The target is a UpxY family transcription antiterminator from Rhodohalobacter: MNKDSLRSTSSQHSETMKEPTRNWYAFYLKPRHEKKASARLEEQYDFEIFCPLKEERVRWSDRWKTVTKPYIPGYLFACVTEKERRIVLEDRSVFRTVCWKGRPAVIREEEIETVKRITGHPDVEDIRLEQISPGDRVSIDSGEFRELNGIVVNVKGNRASVRLESLHSNMTFTVKRSVLNLVS

The starting design is a 72-residue minibinder: DDDEEDERLFDLMDELIERLMEAEDDDSSSSDDPPRFSPLDILMVGQFLDGFENARAKIRALERMLRSLDDD

Modelled complex:
Amino acid sequence: MNKDSLRSTSSQHSETMKEPTRNWYAFYLKPRHEKKASARLEEQYDFEIFCPLKEERVRWSDRWKTVTKPYIPGYLFACVTEKERRIVLEDRSVFRTVCWKGRPAVIREEEIETVKRITGHPDVEDIRLEQISPGDRVSIDSGEFRELNGIVVNVKGNRASVRLESLHSNMTFTVKRSVLNLVS
Amino acid sequence: DDDEEDERLFDLMDELIERLMEAEDDDSSSSDDPPRFSPLDILMVGQFLDGFENARAKIRALERMLRSLDDD
Repeated sequence: MNKDSLRSTSSQHSETMKEPTRNWYAFYLKPRHEKKASARLEEQYDFEIFCPLKEERVRWSDRWKTVTKPYIPGYLFACVTEKERRIVLEDRSVFRTVCWKGRPAVIREEEIETVKRITGHPDVEDIRLEQISPGDRVSIDSGEFRELNGIVVNVKGNRASVRLESLHSNMTFTVKRSVLNLVS
Repeated sequence: DDDEEDERLFDLMDELIERLMEAEDDDSSSSDDPPRFSPLDILMVGQFLDGFENARAKIRALERMLRSLDDD
């Protein structure tokens, strides 16, 4: 009599309702609200939150100062169920979930750990910049950007403006010289 | 206003993520599942954008990157 009661698959829909799946999602936040929203959500709801922050040392005329700023203004990550995701969206600092074609984009946990590793390391290397000049071909040695090549269009102090070759654009952006490597 | 620039920035980021995730749409057996993506793409764009000092410059960088992805 009970031959059909076994729910023939491990993901049988009826059992999924017992233990809602938690997934990592990304959220857009108001700039400068990252720490406030993260603290609030972690403390009030016990959600696992990751807000990617970068520590930078900034030299002032008379001392060094360490500041913390977001990698992307207005982002945080949260490991939540669908119901909990809607709670996150009710926070005053939260604009919306990052989506793909109208669906929340789901991030694997191992991908989050990779993000934590990358954002926990300054993406700055001391490269031999004494010969970086306008017209030089360089690559960007900044974590996952190592494959981007460009032409230096201007050098100003410890910064250089670079035009990326792979983007087929006239876009110029300014980066620290220490993340640039001369290429052949 | 700043809020309008933030909304434009978010729209462009969603669009970029959408373009990058299309290569991962081949995920297997369960086509009803939401597509999965690598947060490294978000990080790479975030590190790239950290080199620009204001929202307008970031928006322009994203627009050009999206056009580049359209090129063959």

The binder's first helix lies against target Y28, Y75, R96, W100 and K101. A loop then runs past target residues 105 to 108, and the second helix meets target F77, E111 and V115. All structures and outcomes here are computed, not measured.

Round 1. Binder V45, in the second helix, has no lasting contact with the target. Does V45I make a weaker binder?

Prediction: Not weaker, just equivalent. The variant cannot be placed reliably, so there are no contacts to interpret. We keep valine.

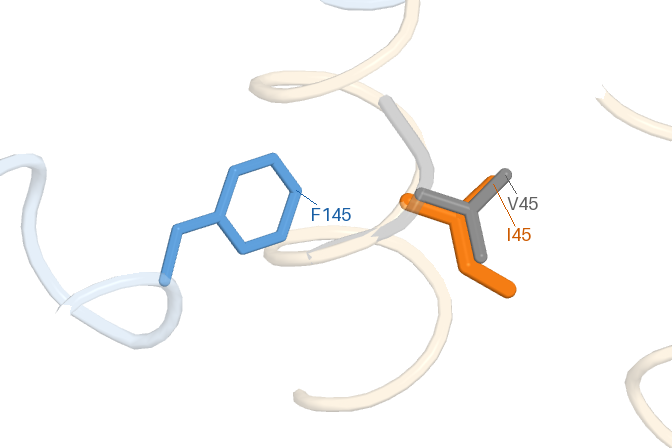
V45I, overlaid on the earlier pose near target F145, with the old side chain gray, the new one orange and target residues blue. Dashes in these pictures mark polar contacts in a single prediction; the text goes by what most predictions agree on, which may be fewer bonds.

Round 2. Binder R36, in the loop, rests against target R108, positive charge beside positive charge. Would swapping in R36F improve our hit?

Prediction: No, it is a lateral change. The binder moves a little, and F36 touches target V106 and R108. Removing the like charge brings no clear gain, so it may cost little here. Arginine stays.

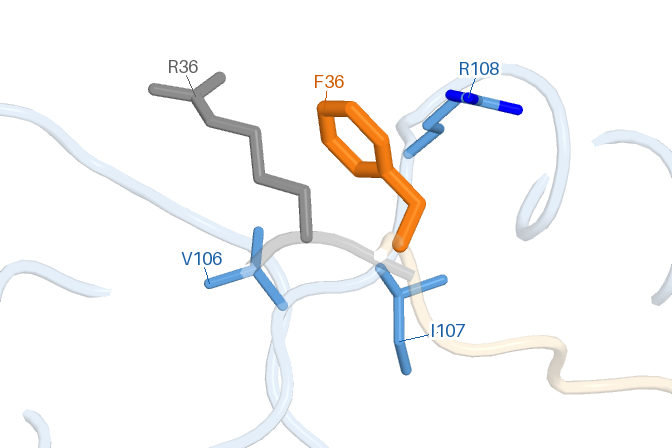
R36F with target V106, I107 and R108.

Round 3. Next in the loop, binder F37 lies over target A105, V106 and I107. Is F37L expected to enhance affinity or reduce it?

Prediction: Expected to enhance it. In an adjusted pose, L37 touches target V98, A105 and I107, and its backbone hydrogen-bonds to that of V106. A smaller hydrophobic side chain probably lets the two main chains come together. F37L is carried forward.

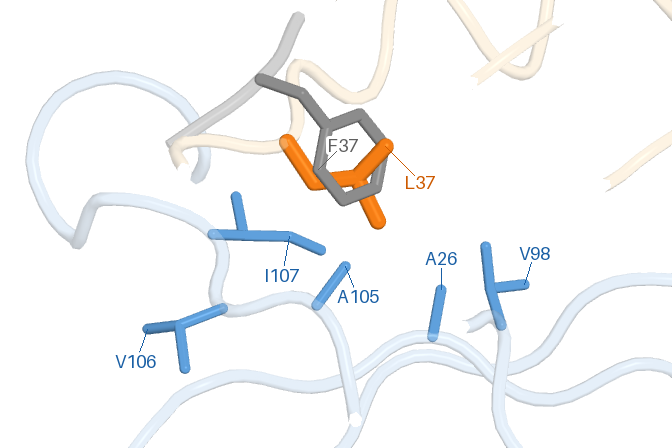
F37L with target V98, A105, V106 and I107, the old binder overlaid on the new pose.

Round 4. Binder M44, in the second helix, makes no consistent target contact. If we introduce M44E, should the binder improve?

Prediction: No, expect no meaningful change. The binder repositions and E44 reaches target L129, apparently too peripheral a contact to matter. Methionine stays.

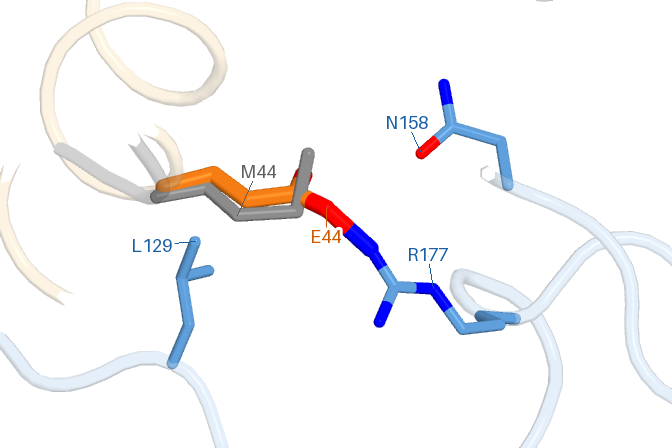
M44E near target L129, N158 and R177, the old binder overlaid on the new pose.

Round 5. Binder P35, in the loop, sits against target W100. Is a colleague right that P35M binds more poorly than the best design so far?

Prediction: Yes, it is expected to bind more poorly. The variant has no dependable pose, so contacts cannot tell us why. Proline's ring restricts the backbone and may help hold the loop in shape. We keep it.

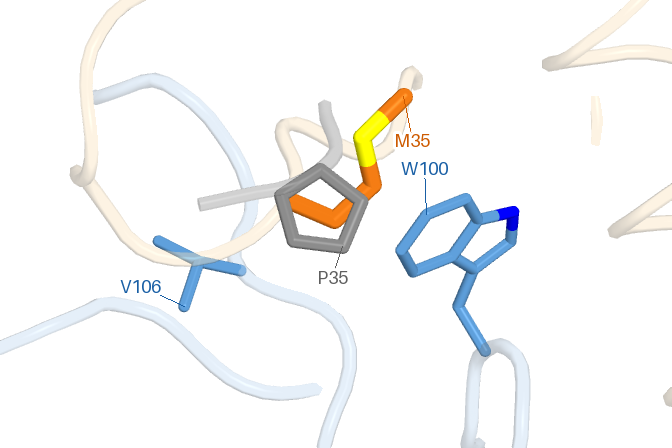
P35M near target W100 and V106, overlaid on the earlier pose.

Round 6. Binder E18, in the first helix, touches target W100 and K101. If we make E18W, do we lose affinity?

Prediction: No, modelled affinity is kept. W18 touches the same residues from a shifted position, while binder E22 loses its salt bridge to K101. The broad ring may make up for that loss, but no more. Glutamate stays.

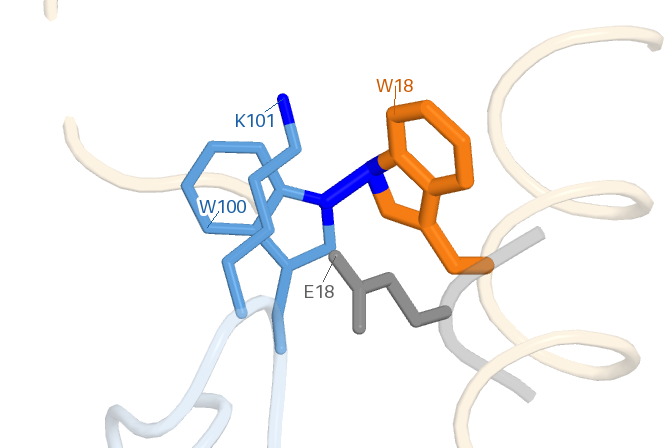
E18W with target W100 and K101.

Round 7. Binder P39, at the start of the second helix, contacts target F77, I107, E111 and V115. Might P39V weaken the binder?

Prediction: Not weaker; stronger, in fact, as modelled. V39 touches target E111 and I112 and makes a backbone hydrogen bond to E111, plausibly through the amide hydrogen that proline lacks. As the binder resettles, L37 leaves target V98, but the backbones of binder R36 and L37 both bond to target R108, and the like-charge encounter disappears. P39V is carried forward.

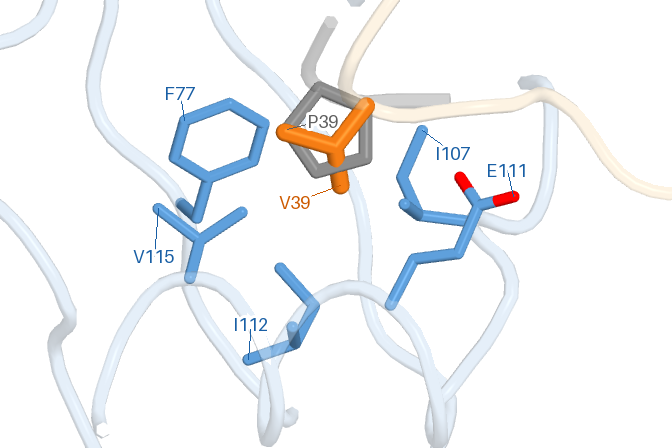
P39V with target F77, I107, E111, I112 and V115.

Round 8. Binder P35 still leans on target W100. Would trading the best design so far for its P35D variant be an improvement?

Prediction: No, a setback. D35 gains a salt bridge to target R103 and a main-chain bond to V106, but the binder moves, and R36 and L37 lose their backbone bonds to target R108. Unlike methionine and aspartate, proline stiffens the loop, which may be why it fares best. It stays.

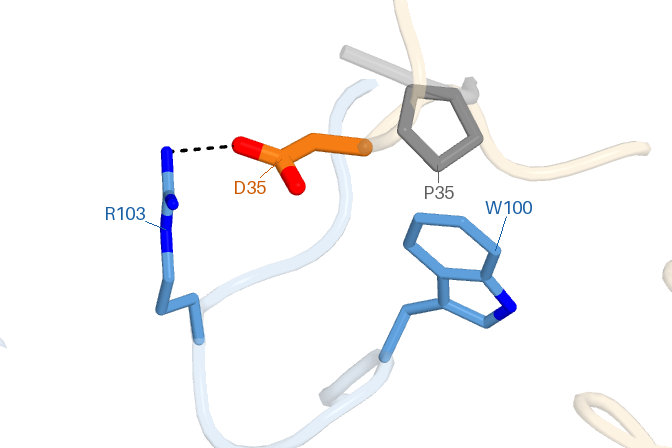
P35D with target W100 and R103, the old binder overlaid on the new pose.

Round 9. Binder E18 touches target W100 and K101, and now forms a salt bridge with K101. Should E18D raise affinity or lower it?

Prediction: Expected to lower it. D18 still touches both and hydrogen-bonds to W100, but the salt bridge goes, as do the loop's backbone bonds to target R108. Since uncharged tryptophan is tolerated here, reach may matter more than charge. We keep glutamate.

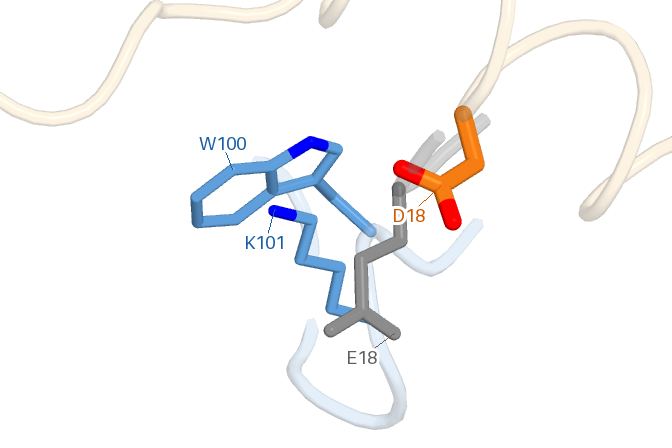
E18D with target W100 and K101.

Round 10. Binder L37 nestles against target A105 and I107, its backbone paired with V106 and R108. With L37W, should we expect a better binder?

Prediction: No, expect a decline. The binder adopts another pose altogether, in which W37 holds no lasting contact. Leucine also beats phenylalanine, so this spot probably has little room for aromatic rings. Leucine stays.

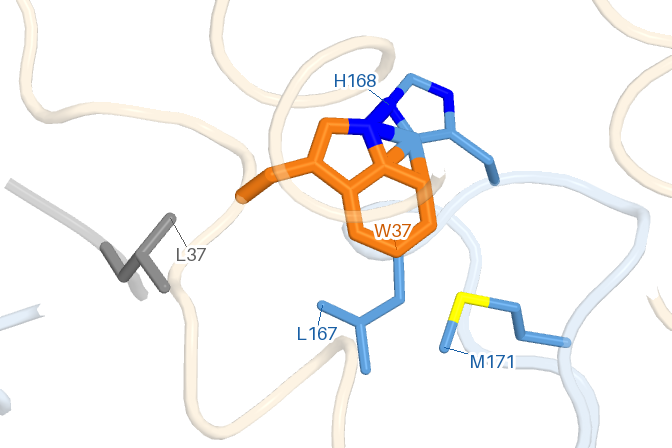
L37W near target L167, H168 and M171, the old binder overlaid on the new pose.

Round 11. Binder V39 touches target E111 and I112, with a backbone bond to E111. Is it true that V39I binds more poorly than the best design so far?

Prediction: No, it is computed to bind more strongly. I39 keeps the bond and contacts target F77, E111 and V115. The extra carbon seems to recover hydrophobic contacts that proline had, while retaining valine's amide hydrogen. V39I is carried forward.

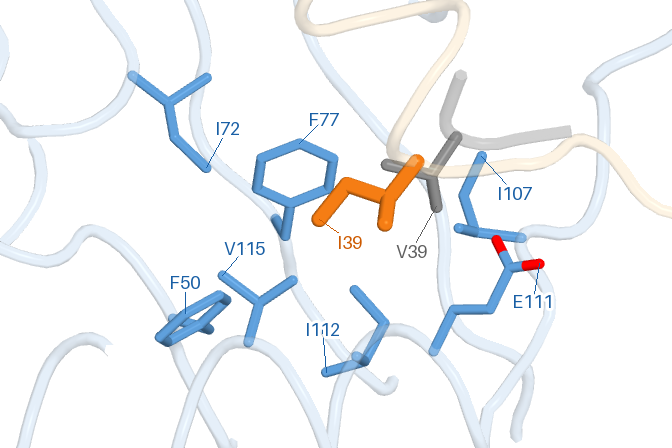
V39I with target residues including F77, I107, E111, I112 and V115.

Round 12. Binder E24, in the first helix, makes no regular target contact; in the second, L40 grazes target E111 and L129, and G46 grazes Y75. If we make E24D, L40F and G46A together, do we lose affinity?

Prediction: No, we are expected to gain it. D24 remains out of contact, F40 rests on target E111, V115 and L129, and A46 meets Y75. Binder I39 also reaches target I72, and M44 reaches L129. Fuller packing along the second helix is a likely reason, and alanine favors a helix more than glycine does, but no single mutation can take the credit. All three are carried forward.

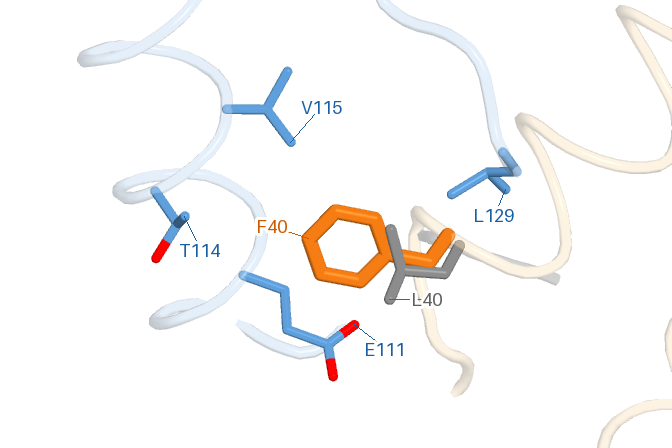
L40F with target E111, T114, V115 and L129.

Round 13. Binder D14, in the first helix, hydrogen-bonds to target Y28 and C99 and forms a salt bridge with R96. I39 contacts target I72, F77, E111 and V115, and I42, also in the second helix, touches Y75 and F77. Do D14K, I39Y and I42L together make a weaker binder?

Prediction: Yes, a weaker binder is expected. Y39 adds target F50 and I112, and L42 adds I72, but K14 merely touches Y28. Binder E7 and D11 also lose their salt bridges to R96. A positive charge near that arginine plausibly unravels the polar network, though the three effects cannot be separated. None is kept.

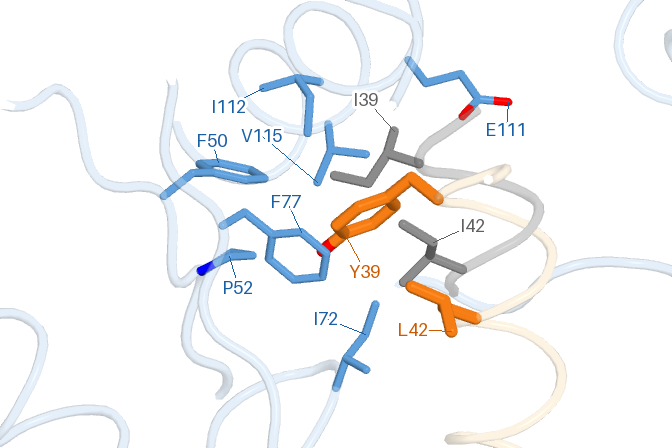
I39Y and I42L with target residues including F50, I72, F77, E111 and V115.

Round 14. Binder M44 now touches target L129. In this setting, would M44E improve our hit?

Prediction: No, it is a sideways step. E44 keeps that contact and adds a salt bridge to target R177. A charge pair exposed to water often yields little, which may be the case here. Methionine stays.

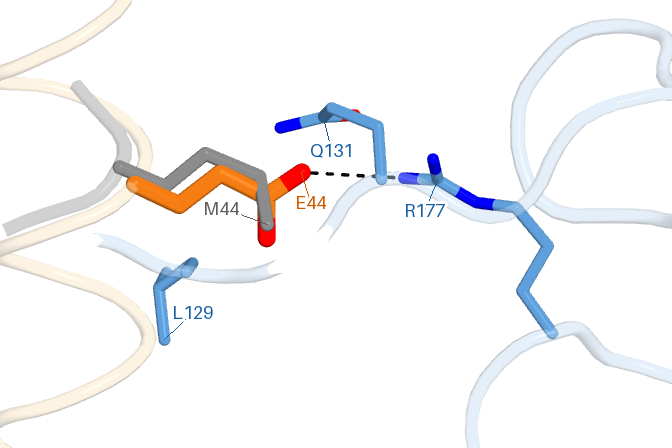
M44E with target L129, Q131 and R177.

Round 15. In the first helix, binder D11 forms a salt bridge with target R96, and I17 brushes Y28, Y75 and V98; in the second, F40 covers target E111, V115 and L129. Should D11S, I17E and F40R together enhance affinity or reduce it?

Prediction: Expected to reduce it greatly. S11 hardly reaches R96, E17 hydrogen-bonds to Y75, and R40 retains only L129. Binder E7 also loses R96, and D14 loses target C99. Giving up salt bridges while putting charges on hydrophobic surface could explain this, but the blame cannot be divided. None is kept.

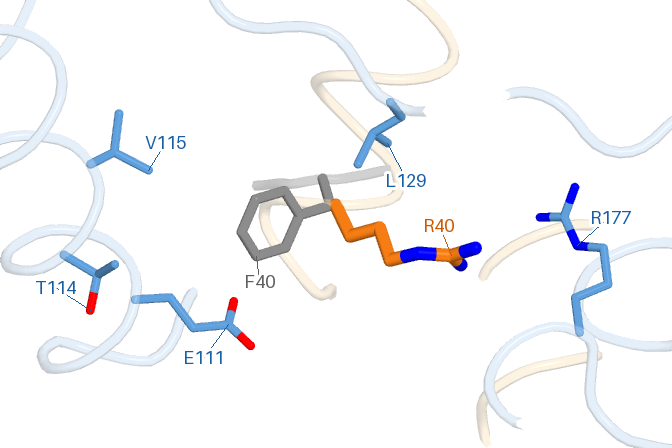
F40R with target E111, T114, V115, L129 and R177.

Round 16. Binder L37 still lies on target A105 and I107, with backbone bonds to V106 and R108. If we introduce L37D, should the binder improve?

Prediction: No, expect a steep decline. The binder is displaced and those contacts vanish. D37 makes a backbone bond to target E111, but brings negative charge close to negative charge. Lost hydrophobic contact and repulsion probably both contribute. Leucine stays.

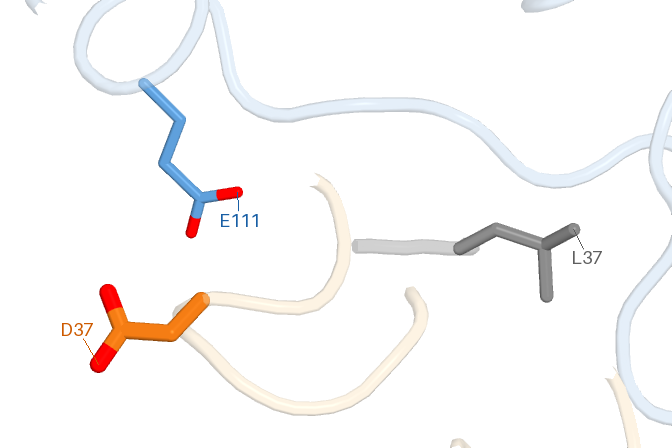
L37D with target E111, the old binder overlaid on the new pose.

The best design overall comes from round 12 and carries E24D, F37L, P39I, L40F and G46A. It is predicted to bind far better than the start, with a confidently modelled interface.

Its sequence is: DDDEEDERLFDLMDELIERLMEADDDDSSSSDDPPRLSIFDILMVAQFLDGFENARAKIRALERMLRSLDDD

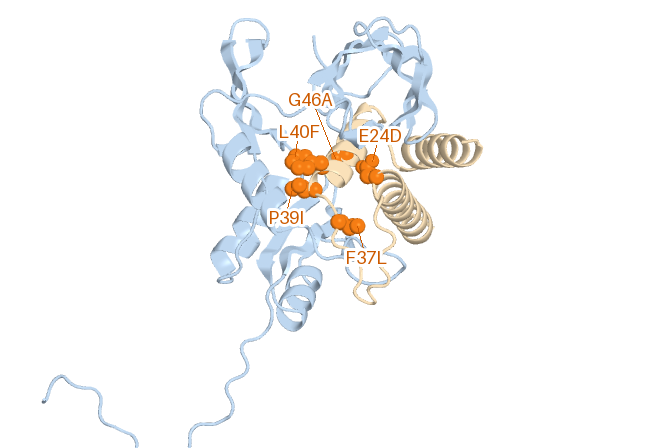
The final complex, with the target pale blue, the binder pale orange and the side chains that differ from the start as orange spheres.

What does this target want? On the first helix, the predictions favor acidic E7, D11 and D14 around target R96, with hydrophobic F10 and M13 against Y28. Binder position 18 seems to need enough length to lie along target W100 and K101.

In the loop, they favor proline at 35 and a medium-sized hydrophobic residue, leucine, at 37, with the backbone paired to target V106 and R108. On the second helix they favor isoleucine at 39, offering both a backbone bond to target E111 and packing against I72, F77 and V115. F40 and A46 extend the hydrophobic face, though their support comes from a combined change.

The predictions argue against replacing P35, shortening E18, or putting a large ring or an acid at 37. Less specifically, they warn against disturbing the acids around target R96 or adding charge to the hydrophobic face. The changes tried at binder positions 36, 44 and 45 make little difference, and a new salt bridge alone is no promise of a better design.